Client: The target is a DRBM domain-containing protein from Suillus.

Target sequence: MSRSNQANDATNALNNYLQSIGQSSALSWVDVRQGLTHQYVWTSTCRISGIPYGVGSGTHKHQARNVAASHALTALRSDQG

Starting nanobody: QVQLVESGGGLVQAGGSLRLSCAASGNISSINPVGWYRQTPGSQRELVATILIFRGRPAGNTNYVDSVKGRFTISGDNAKNTVYLQMSSLKPEDTAVYYCNLDQIDIDTPGSENYWGQGTQVTVSS

In silico complex, binder last:
């Protein structure tokens, strides 16, 4: 699969991280489509064991999820401290 | 229940600036996509800018429609439950009623509720 221009790297990195700490089943998503007809923006929330760790947005759901995953990774690493 | 109160609209000359406020009150969840929309008579309401509010974390990412990029800035003050739209370099085509929209995401019961304010008029004279 091509890696150029794809935001999927953050979602993959999050999945890999959770797998490495034995938490692969903890990930869940809340996806909400915001806006009016013809101007929808997706908002995705990345939850770890029901706790929201990152939110993101994009014109497509997968883009919103990748932004959320990037923020969740940052938050997870900070909370370990 | 959430109530939204917009303020800051008014009459301004082209090239001028205004700051709109959207104050939210009530039982507000931790995650709120918030957007500013605008509408002229005879047209559909259109998106202007969005911000993700994530309480307990830094405010989330913002999005803008192309026609306002570089001129408008959306921001939030989580302590006041308020979202702002700073509008600069205003043009007559920015004349519209501006509405605040808030989605309330319930992390315990997946889904969302959507709320609108009553609107505030912005008029930009040439």
């Amino acid at each position: 699969m091509s890696r150029s221009n794809q935001a999927n790297d953050a979602t993959n990195a999050l999945n890999n991280y959770l797998q490495s700490i034995g938490q692969s089943s903890a990930l869940s998503w809340v996806d909400v489509r915001q806006g009016l007809t013809h101007q929808y923006v997706w908002t995705s929330t990345c939850r770890i064991s029901g706790i929201p760790y990152g939110v993101g947005s994009g014109t497509h759901k997968h883009q919103a999820r990748n932004v959320a995953a990037s923020h969740a990774l940052t938050a997870l690493r900070s909370d370990q401290g | 229940q959430v109530q939204l109160v917009e303020s800051g609209g008014g009459l301004v000359q082209a090239g001028g600036s205004l700051r709109l406020s959207c104050a939210a009150s009530g039982n507000i969840s931790s995650i709120n996509p918030v957007g500013w929309y605008r509408q002229t008579p005879g047209s559909q309401r259109e998106l202007v800018a969005t911000i993700l509010i994530f309480r307990g974390r830094p405010a989330g990412n913002t999005n803008y429609v192309d026609s306002v990029k570089g001129r408008f800035t959306i921001s939030g003050d989580n302590a006041k439950n308020t979202v702002y739209l700073q509008m600069s370099s205003l043009k007559p085509e920015d004349t519209a009623v501006y509405y605040c929209n808030l989605d309330q995401i319930d992390i315990d019961t997946p889904g969302s509720e959507n709320y609108w304010g009553q609107g505030t008029q912005v008029t930009v004279s040439s």

Consultant: All structures and binding outcomes here are predictions from modeling, not measurements.

Client: Numbering sequentially along each chain, the first trial is D103E+G111R in the binder's CDR3. D103 grazes target V32 and Q34, while G111 has no lasting contact.

Consultant: The pair is predicted to strengthen binding and becomes the reference. E103 keeps those light contacts, and R111 brushes V32. Binder D108 gains a salt bridge to target R47, and binder R55 a hydrogen bond to target P52's backbone, while binder F54 loses target Y53 and G54. The benefit may be indirect.

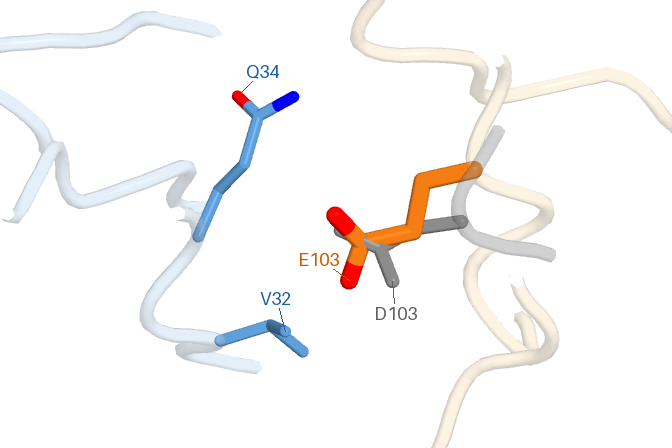
D103E near target V32 and Q34, with the old side chain gray, the new one orange and target residues blue. Dashes in these pictures mark polar contacts in a single prediction; the discussion ignores those that don't recur across predictions.

Client: What about P33I+D108E? P33 in CDR1 rests against target Q34 and T43, and D108 pairs with R47.

Consultant: A large predicted loss, with no reliable pose. Glutamate keeps the charge, so added bulk or altered loop shape may be responsible.

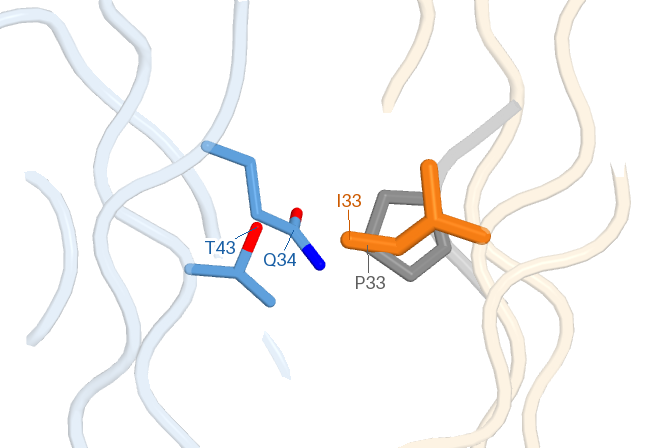
P33I beside target Q34 and T43.

Client: And P33I+F54Q? Besides P33's contacts, this involves F54 in CDR2, which lies against target P52 and V55.

Consultant: This is predicted to weaken binding sharply, and the placement is uncertain. Both losses share P33I, but neither isolates it.

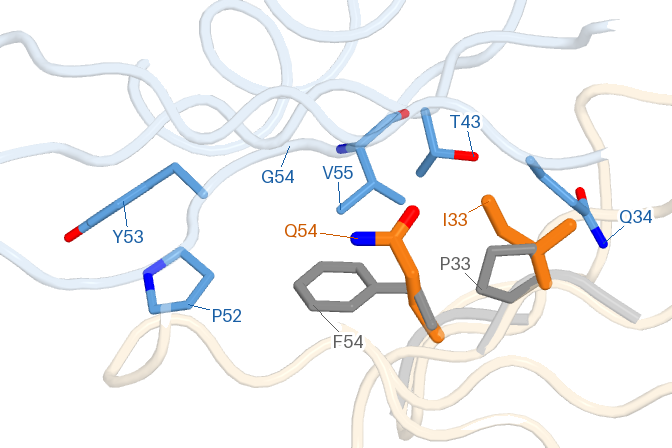
P33I+F54Q laid onto the earlier design's pose, with target Q34, T43, P52, Y53, G54 and V55.

Client: Next is P33I+E103G+D108E. P33 touches Q34 and T43, E103 skims V32 and Q34, and D108 bridges to R47.

Consultant: The trio is predicted to stabilize the complex and becomes the reference. I33 meets Q34 and V41, G103 grazes Q34, and E108 keeps the salt bridge. Binder N61 now touches target V67, and binder N114 hydrogen-bonds to Q34. Only E103G separates this from the second trial, so glycine may make room for isoleucine near Q34.

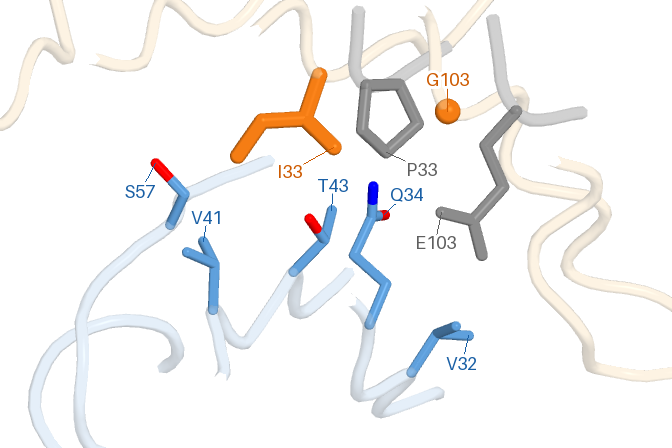
P33I and E103G with target V32, Q34, V41, T43 and S57.

Client: How does F54Y+G103P fare? F54 now leans on target V55, and G103 just reaches Q34.

Consultant: It is predicted to bind far more weakly, without a dependable pose. Proline may constrain CDR3, though tyrosine's hydroxyl could also contribute.

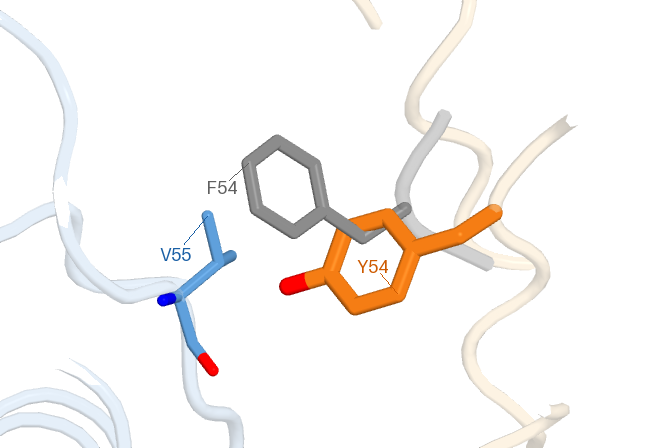
F54Y laid onto the earlier design's pose, beside target V55.

Client: What if F54G alone removes the ring touching V55?

Consultant: The predicted loss is large, and no convincing arrangement emerges. Glycine probably leaves V55 uncovered or loosens CDR2.

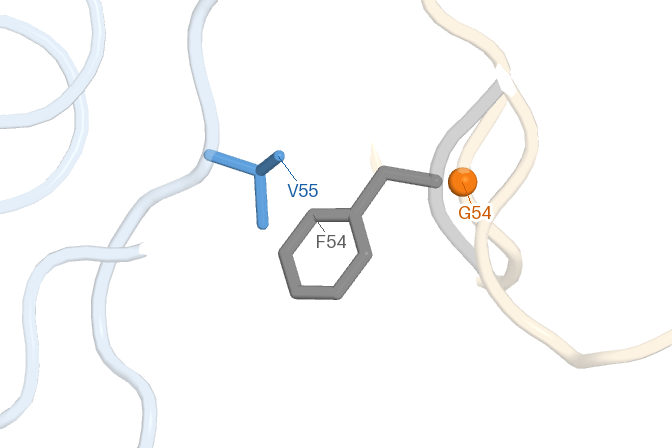
F54G beside target V55.

Client: Consider L52A+S112R. Binder L52 in CDR2 covers target V55 and G56, while S112 in CDR3 nestles against Q34 and hydrogen-bonds to it.

Consultant: Together they are predicted to destabilize the complex greatly. A52 retains only V55, and R112 finds no lasting partner. Binder N114 loses its bond to Q34, although F54 regains target G54. Reduced nonpolar coverage and lost hydrogen bonds could both matter.

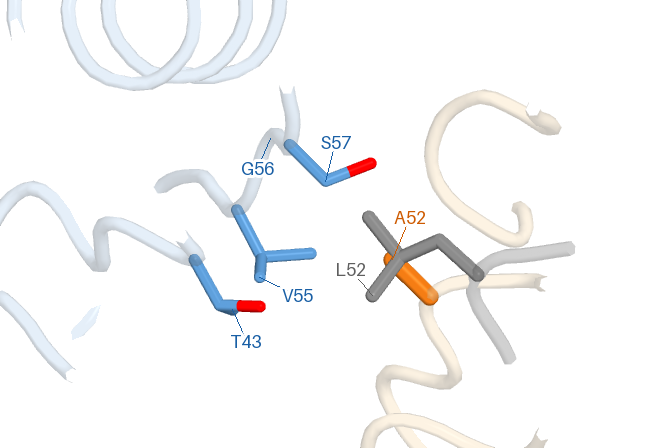
L52A with target T43, V55, G56 and S57.

Client: What of N101D+I105Y, both in CDR3? N101 lightly touches Q34, and I105 sits against V32 and T43.

Consultant: Binding is predicted to weaken markedly, with no trustworthy pose. Tyrosine may be too large for isoleucine's spot, or the new charge may be unwelcome near Q34.

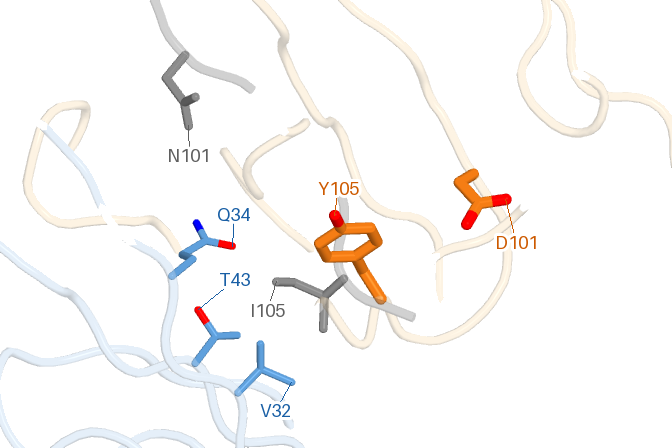
N101D+I105Y with target V32, Q34 and T43.

Client: And N101T+S112Q? N101 brushes Q34, and S112 hydrogen-bonds to it.

Consultant: That brings a large predicted loss and an uncertain placement. Both residues remain polar, so length and shape may matter more than polarity alone.

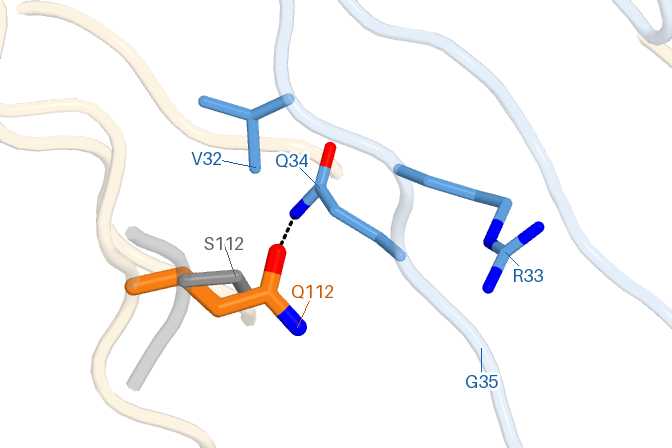
S112Q with target V32, R33, Q34 and G35.

Client: N114G replaces another CDR3 residue that hydrogen-bonds to Q34. What happens?

Consultant: It is predicted to destabilize the complex severely, leaving no credible pose. Glycine cannot supply the amide's hydrogen bond and may also make the loop too flexible.

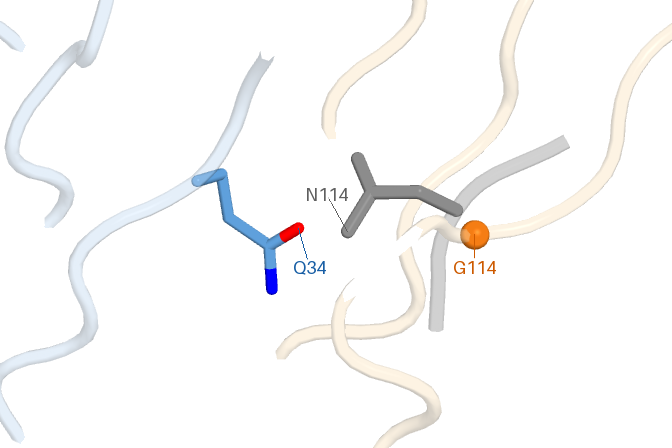
N114G beside target Q34.

Client: How about G103F+E108S? G103 grazes Q34, and E108 pairs with R47.

Consultant: This variant is predicted to bind much more weakly, and its position is unresolved. Serine cannot form the salt bridge, and phenylalanine may crowd Q34, but their effects cannot be separated.

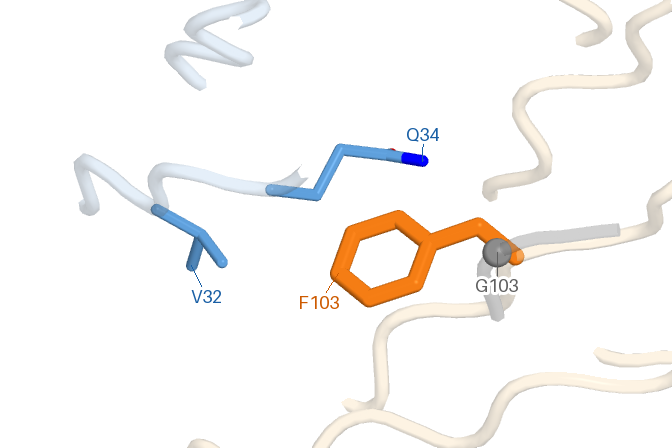
G103F near target V32 and Q34.

Client: What does S112R do by itself, replacing the serine bonded to Q34?

Consultant: It gives a large predicted loss, with no reliable pose. A long, charged side chain probably fits poorly here. This replacement could therefore account for the earlier L52A+S112R loss, leaving alanine's effect unknown.

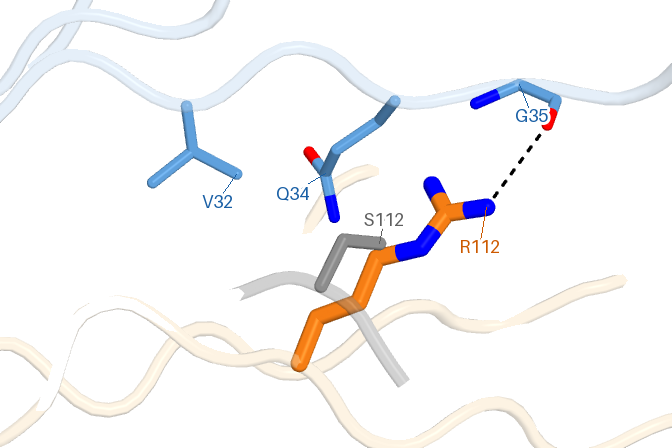
S112R with target V32, Q34 and G35.

Client: Then F54M+S112W? F54 contacts V55, and S112 sits against Q34.

Consultant: The pair is predicted to weaken binding greatly, and the arrangement is in doubt. Every larger residue tried at 112 accompanies a loss, suggesting limited space, though methionine may contribute.

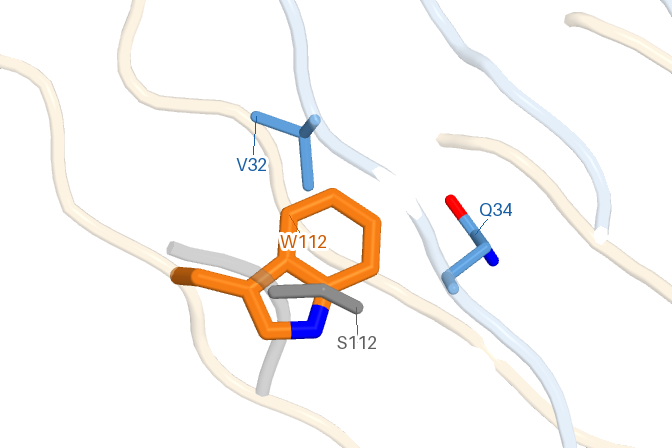
S112W near target V32 and Q34.

Client: What about T50K+N101G? T50 in CDR2 skims target V41, and N101 skims Q34.

Consultant: The predicted loss is steep, with no dependable placement. Lysine may bury a charge beside nonpolar V41. All the N101 replacements accompany losses, but none comes alone.

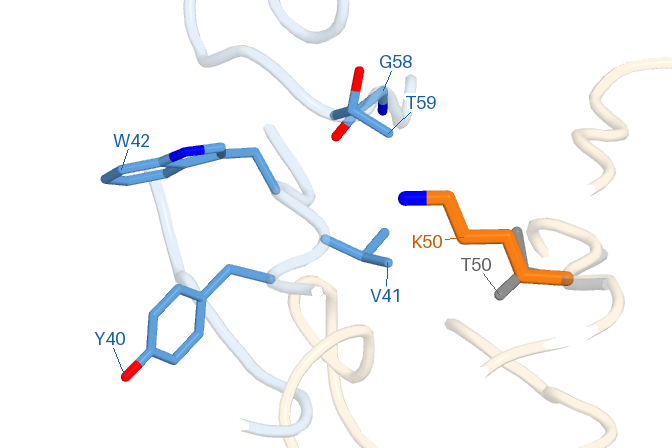
T50K laid onto the earlier design's pose, with target Y40, V41, W42, G58 and T59.

Client: How does I33V fare? I33 rests against Q34 and V41.

Consultant: It is predicted to bind more tightly and becomes the reference. V33 contacts T43 instead, and binder N63 gains a hydrogen bond to target S57's backbone. Being one carbon smaller, valine may let the binder settle better against the target's strands.

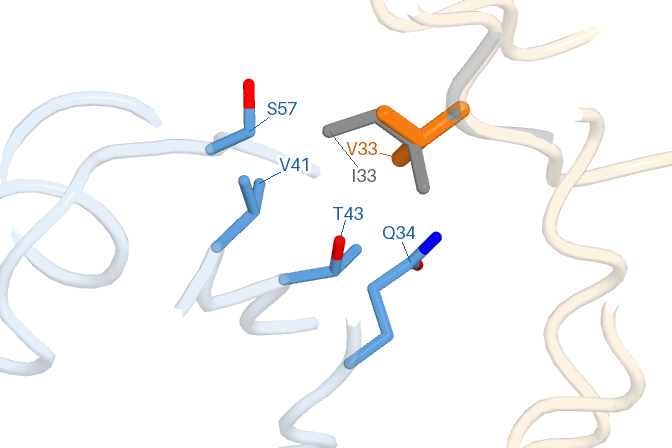
I33V with target Q34, V41, T43 and S57.

Client: And F54Q+R55L in CDR2? F54 touches target V55, while R55 now has no persistent contact.

Consultant: This is a predicted gain, and both replacements are kept. Q54 still lies against V55, L55 has no regular partner, and binder S112 gains a hydrogen bond to target R33's backbone. These contacts don't reveal which replacement helps. Still, an aromatic ring is apparently unnecessary at 54, and F54Q's earlier loss may reflect its different neighbors.

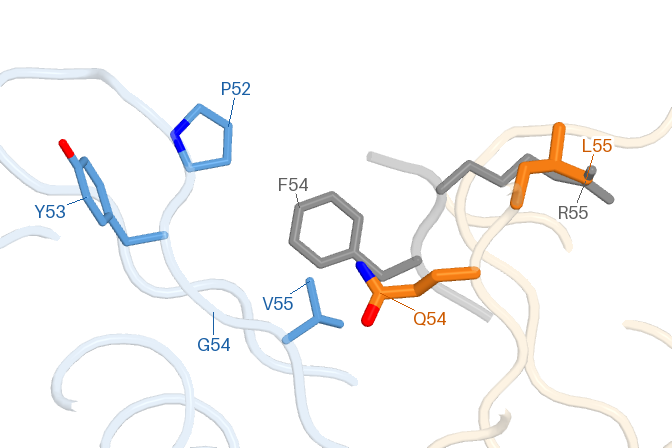
F54Q+R55L with target P52, Y53, G54 and V55.

Client: Which design is best overall?

Consultant: That latest reference, carrying P33V+F54Q+R55L+D103G+D108E+G111R relative to the start. It is predicted to bind far more tightly, with a confidently modeled interface.

Its sequence: QVQLVESGGGLVQAGGSLRLSCAASGNISSINVVGWYRQTPGSQRELVATILIQLGRPAGNTNYVDSVKGRFTISGDNAKNTVYLQMSSLKPEDTAVYYCNLGQIDIETPRSENYWGQGTQVTVSS

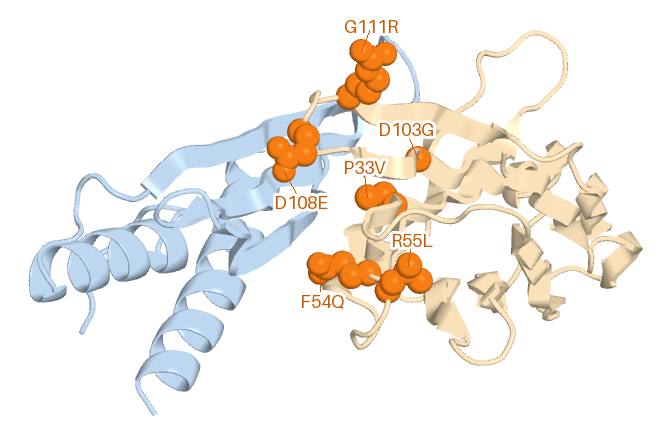
The final complex, with the target pale blue, the binder pale orange and side chains differing from the start as orange spheres.

Client: What does this target want from a binder?

Consultant: The predictions favor close coverage of its strands, mostly by nonpolar side chains. Binder I31, L52 and Q54 cover target V55, while V33 meets T43. Binder I105 spans V32 and T43, and I107 spans V30, T45 and P52. In the framework, Y37, R45 and W116 surround target L36, and L47 contacts Q39 and V41, although these positions go unvaried.

Polar contacts complete the modeled interface: an acid at binder 108 for target R47, asparagines at 61 and 63 for S57, and serine at 112 for R33's backbone.

Near target Q34, the predictions favor compact residues, with valine over isoleucine at binder 33, glycine at 103 and serine at 112, along with keeping N114. They most clearly disfavor arginine at 112 and glycine at 54 or 114. Bulky residues at 50, 103 or 105, replacing N101 and removing the acid at 108 also look risky, though that evidence comes only from combined replacements.